A lone tyrosine, the only aromatic residue at the site, sat on a helix beside a valine-rich strand in the target, a ketopantoate reductase N-terminal domain-containing protein from Cyanophyceae. All structures and binding changes here were computed, and none was measured.

Target: MHHTYAILGTGALGGFYGARLQKAGATVHFLLRSDYDHVRQQGLVIDSVDGDFVLPNVHAHQHVGDMPPMDVVVVALN

Starting minibinder: MIKLIDGLIVIYIKEDIPFPENLFEELKEKAKNADKKGKKLLKEGIKELKEYLKVHYKDAPFFKKLIKQLDEVEKLL

A model of the two together, with the target as the first chain:
């Protein structure tokens, strides 16, 4: 099934799950708070036991109002 | 559908949301038992979810009930 994802709370857990979804071809939008500028400049960096990777371009947003409505909302509660 | 998976709340918007009493009871237990850092993270996550729902899904049939249940969890934080 083909879904679009909003990732709220893009710490390590939210970033990891969102990045895996995007790498697999899903449309993923990330809500980024303190990390917004860093991710826009450097990309989303994933350091995992299964292998490190970088997504150089992600759909980054600072505010939920900037995000489109999505099929699935994922909230990372750590 | 609303699921709690590995510390994630996952909401499938295109489905009717079933009444998730056991899910919200589990989330309330997590809120009660969280340490200070965990409570802060839960507050922030729930705040962001509520804002997302208010912006995009205010008219959805599940909105009022979901917001009310999220408010109950916040009271424990």

Residues belong to the binder unless marked as the target's. The binder's second strand and flanking loops paired with the target backbone from D71 to L77, while its second helix set Y52 among target A6, L8, V64, M67 and V73. Each step modified the reference, the best design so far.

Effect of G7->Q + Y52->G + H56->V on predicted engagement: greatly reduced relative to the reference. No reliable pose emerged. Y52 and H56 had packed against the target's M67 to M70 loop and hydrogen-bonded to its backbone, so removing both rings plausibly unseated the helix.

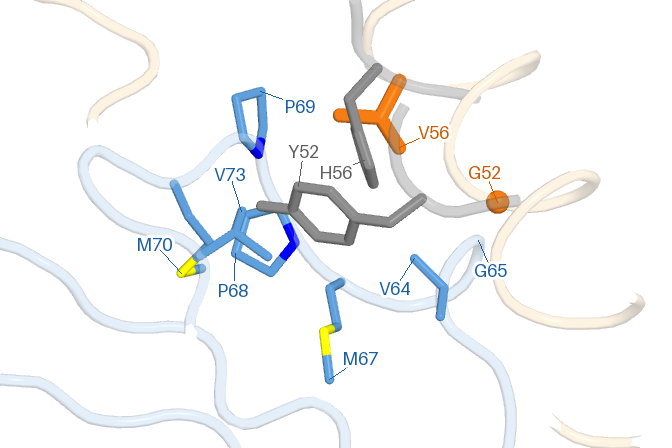
Y52->G and H56->V near target V64, M67, P68 and M70, with old side chains gray, new ones orange and target residues blue. Each close-up shows one of several predicted models, with close polar atoms joined by dashes; only those that persist from model to model count as bonds in the text.

The modelled interaction with the L41->Q + G45->I + E48->A variant was essentially unaffected, and the reference stayed. On the second helix, I45 gained packing against target V75 and L77. That perhaps offset the loss of E48's salt bridge to target R33 and L41's contact with target N78.

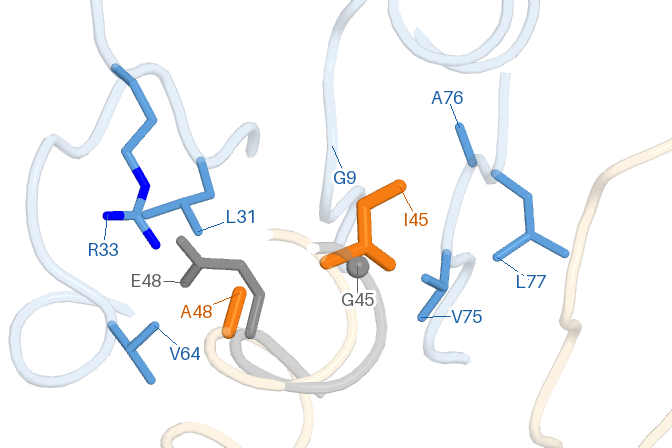
E48->A and G45->I with target L31, R33, V75 and L77.

The short version for E51->F + Y52->W: worse predicted binding. Position 51 still met target V64. Tryptophan kept the hydrophobic contacts but lost tyrosine's hydrogen bonds to the backbone of target P68 and M70, suggesting that bulk could not substitute for the hydroxyl.

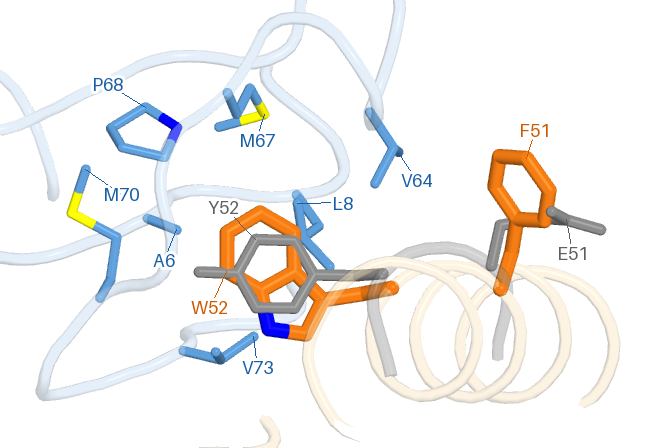
Y52->W and E51->F with target V64, P68, M70 and V73.

With L4->F + I11->R + Y52->M, predicted engagement fell, and the binder could not be placed with confidence. L4 had made no steady contact, I11 had paired with target V73, and methionine offered neither Y52's ring nor its hydroxyl.

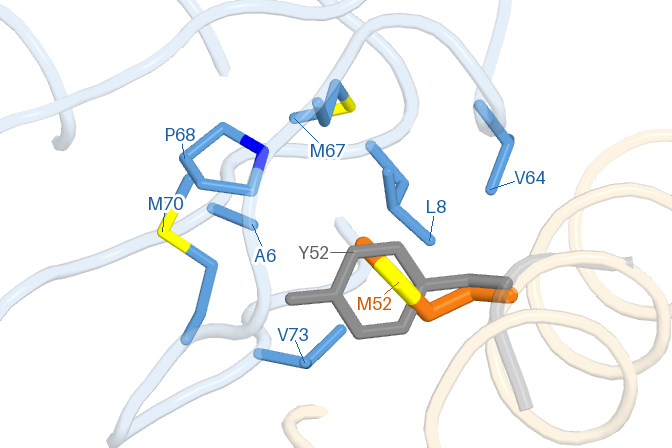
Y52->M among target A6, L8, M67 and V73.

The computed interaction with the I11->P variant suffered. Proline lacks an amide hydrogen, and the backbone bond to target V73 disappeared. The strand apparently shifted, as G7 lost its bond to target L77 and binder L8 left target L13 and Y17.

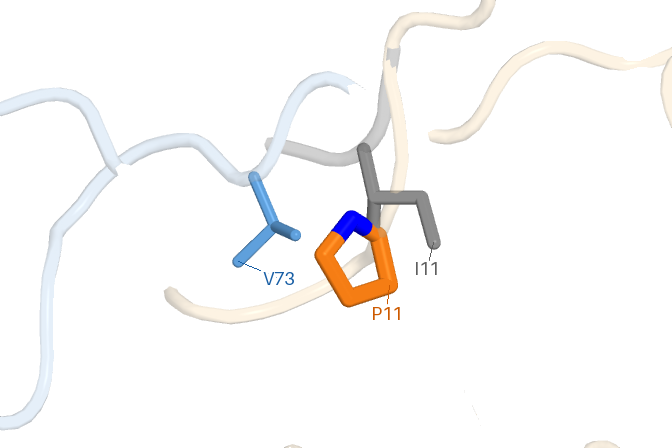
I11->P beside target V73.

The prediction for E44->K: likely no change, so it was not kept. Neither side chain at this helix position touched the target steadily. Elsewhere, V55 reached target V64 and K14 lost its salt bridge to target D71.

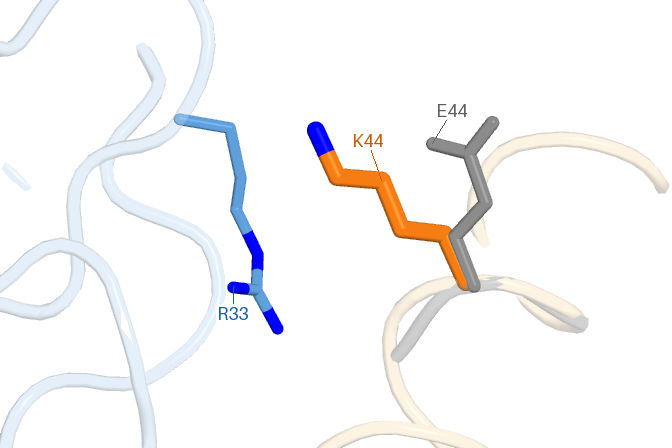
E44->K with target R33.

Effect of L42->M + Y57->F on predicted engagement: improved, making this the reference. M42 kept the helix's contact with target L77. Without its hydroxyl, loop residue 57 traded a hydrogen bond to the target M70 backbone for packing against target P69, while L49 gained target L8. Better nonpolar fit may have helped, though neither replacement was tested alone.

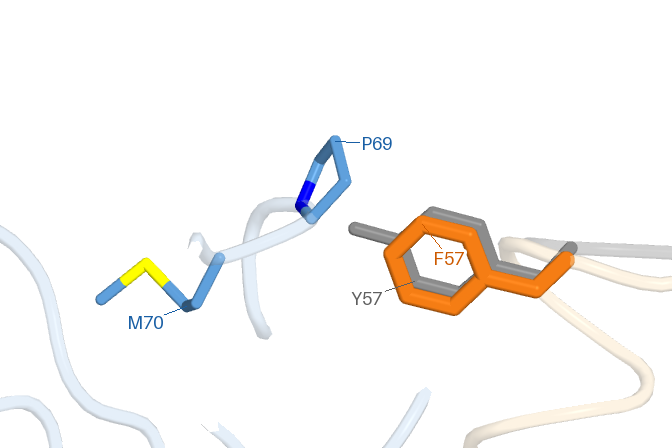
Y57->F beside target P69 and M70.

The modelled interaction with the G38->F + M42->W + Y52->A variant suffered badly, leaving no dependable pose. Alanine could supply little of Y52's packing and neither hydrogen bond. The added rings, one replacing M42 beside target L77, may also have crowded the helix.

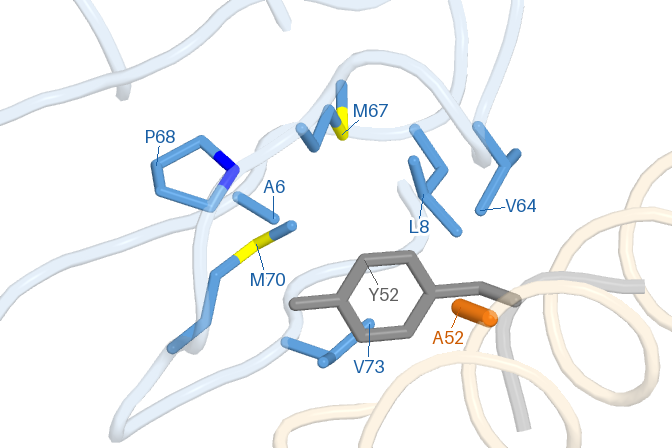
Y52->A with target A6, L8, V64 and V73.

The short version for Y12->M + E51->R + Y52->F: far worse predicted binding, with the placement uncertain. Phenylalanine lacked the hydroxyl that had reached the target backbone, a plausible cause. However, Y12 and E51 had rested against target V72 and V64, and their replacements could also have mattered.

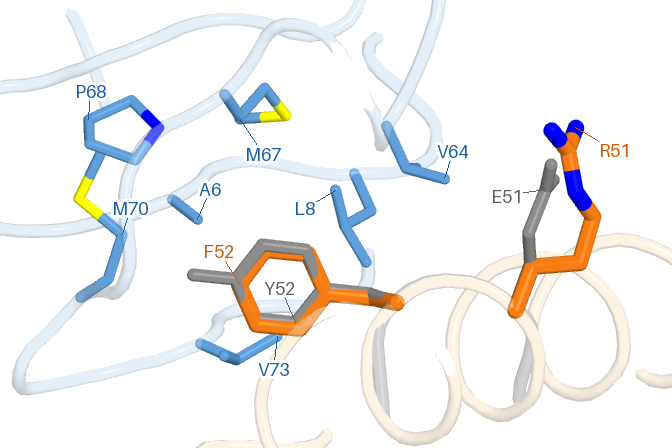
Y52->F and E51->R near target V64, P68 and M70.

With I46->P + L49->Y + E51->D, predicted engagement dropped below the reference. Y49 retained leucine's contacts with target L8 and V75, but the shorter D51 only grazed target V64. Proline may have distorted the helix, consistent with L41 losing target N78.

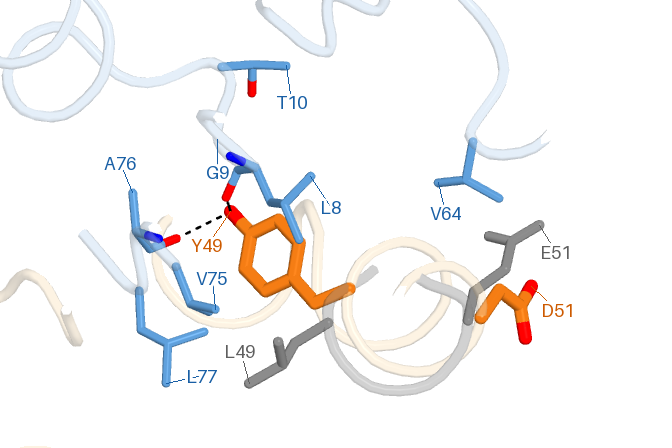
L49->Y and E51->D with target L8, V64 and V75.

The computed interaction with the G7->M + Y52->N + V55->Y variant suffered severely, and no trustworthy pose remained. Asparagine was probably too short and polar for Y52's pocket. Larger residues at G7 and V55, formerly against target L77 and V64, may have added strain.

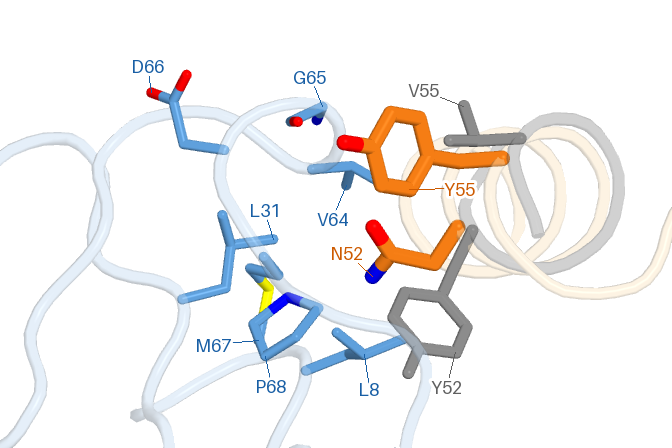
Y52->N and V55->Y, laid onto the earlier design's pose, near target L8, V64, M67 and P68.

The prediction for L8->M: likely better binding, and it became the reference. This strand residue touched target L13, Y17, V74 and A76 both before and after, so flexible methionine presumably fitted the same hydrophobic patch better. Y52 also regained target M67, while K14 lost its salt bridge.

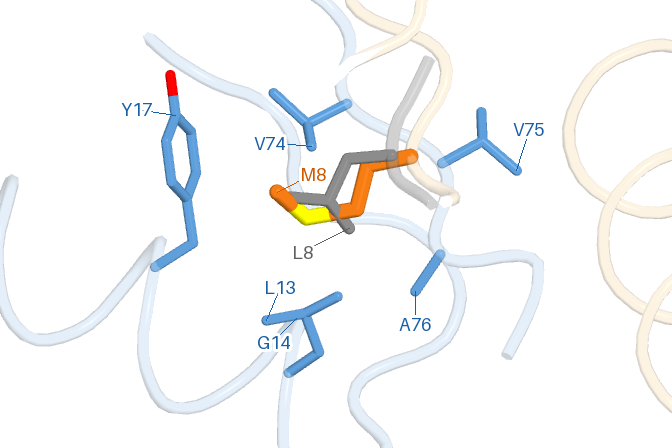
L8->M among target L13, Y17, V74 and A76.

Effect of M8->Y + V10->H + H56->V on predicted engagement: sharply reduced. Y8 gained a hydrogen bond to the target L13 backbone, and H10 one to target Y17, but burying polar groups there may have cost more than it returned. V56 also gave up histidine's hold on target M67, P68 and P69.

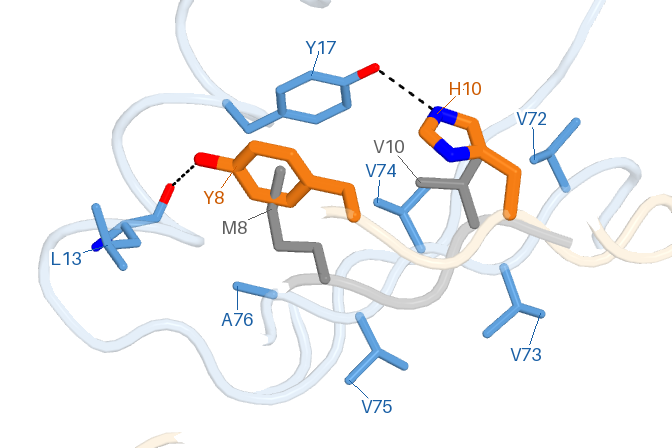
M8->Y and V10->H with target L13, Y17, V72 and V74.

The modelled interaction with the Y12->E + I13->P + E48->D variant was about unchanged, and the reference stood. E12 loosened the contact with target V72, and P13 lost the backbone bond to target D71. D48 kept the salt bridge to target R33 and added packing against target L8, possibly compensating.

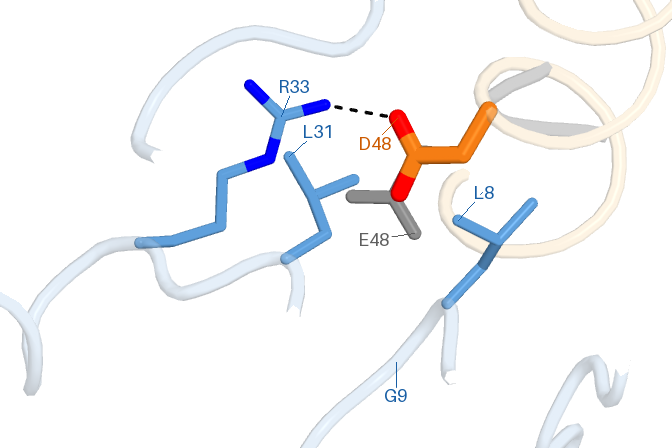
E48->D near target L8, G9, L31 and R33.

The short version for Y12->E + L41->I + E48->D: better predicted binding, and a new reference. E12 and D48 behaved much as in the previous step, while I41 reached target L77 as well as N78. The advantage over that variant could have come from I41, from keeping I13, or from both.

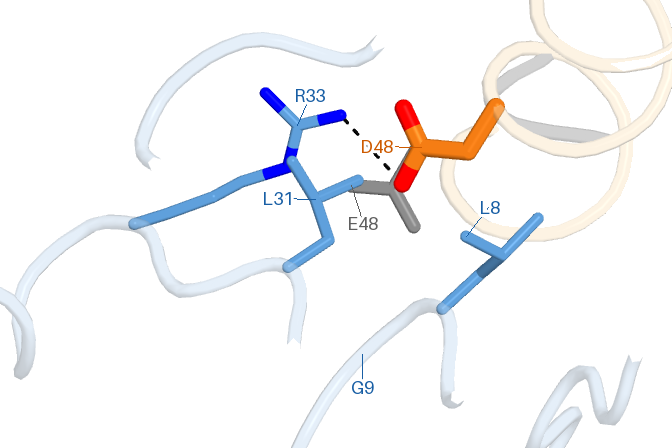
E48->D with target L8, L31 and R33.

With V10->A + I13->F + G45->N, predicted engagement fell steeply. A10 scarcely reached target V74, although F13 preserved the backbone bond to target D71. N45 bonded to the target A76 backbone but may have displaced its neighbours, since K30 and I41 both lost target L77.

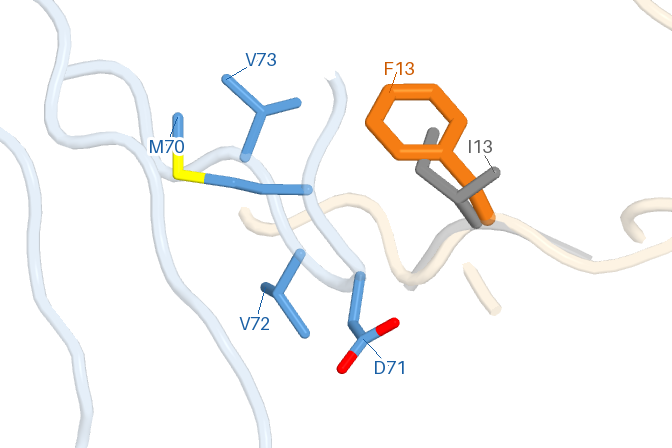
I13->F beside target M70, D71, V72 and V73.

The computed interaction with the I11->Y + M42->Y variant suffered. Y11 kept the backbone bond to target V73, and Y42 pressed against target L77, which M42 had by then only brushed. K30 on the first helix lost target L77 and N78, perhaps through crowding.

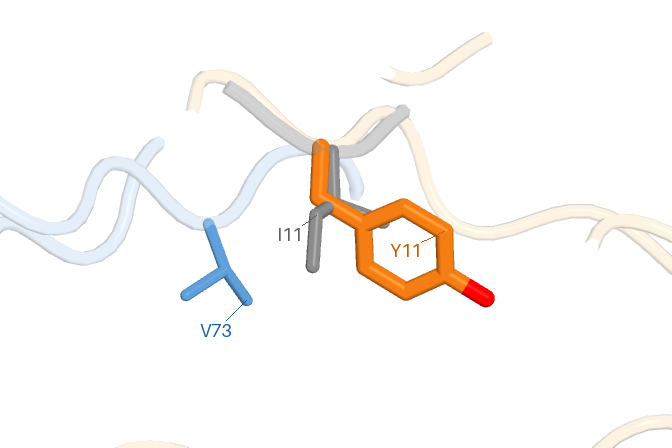
I11->Y beside target V73.

The best design came from the fifteenth step and carried L8->M + Y12->E + L41->I + L42->M + E48->D + Y57->F. It was predicted to bind far better than the start, with a confidently modelled interface.

Final design: MIKLIDGMIVIEIKEDIPFPENLFEELKEKAKNADKKGKKIMKEGIKDLKEYLKVHFKDAPFFKKLIKQLDEVEKLL

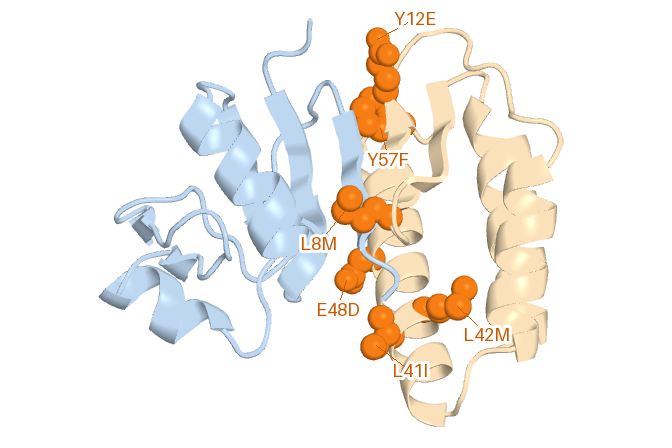
The final complex, with the target pale blue, the binder pale orange and side chains that differ from the start as orange spheres.

The predictions favored a binder strand whose backbone paired with target D71, V73, V75 and L77, carrying methionine at 8 and valine at 10 against the nonpolar patch around target Y17 and V74. On the second helix, they favored tyrosine at 52 and histidine at 56, each combining ring packing with hydrogen bonds to the target backbone. Every variant lacking Y52 fared worse, although each also carried other replacements. The best design had aliphatic side chains at 41 and 49, an acid at 48 facing target R33, and K30 against target L77 and N78.

The predictions disfavored proline at 11 and, on the weaker evidence of combined replacements, proline at 46, polar rings at 8 and 10, alanine at 10 and large aromatics at 42.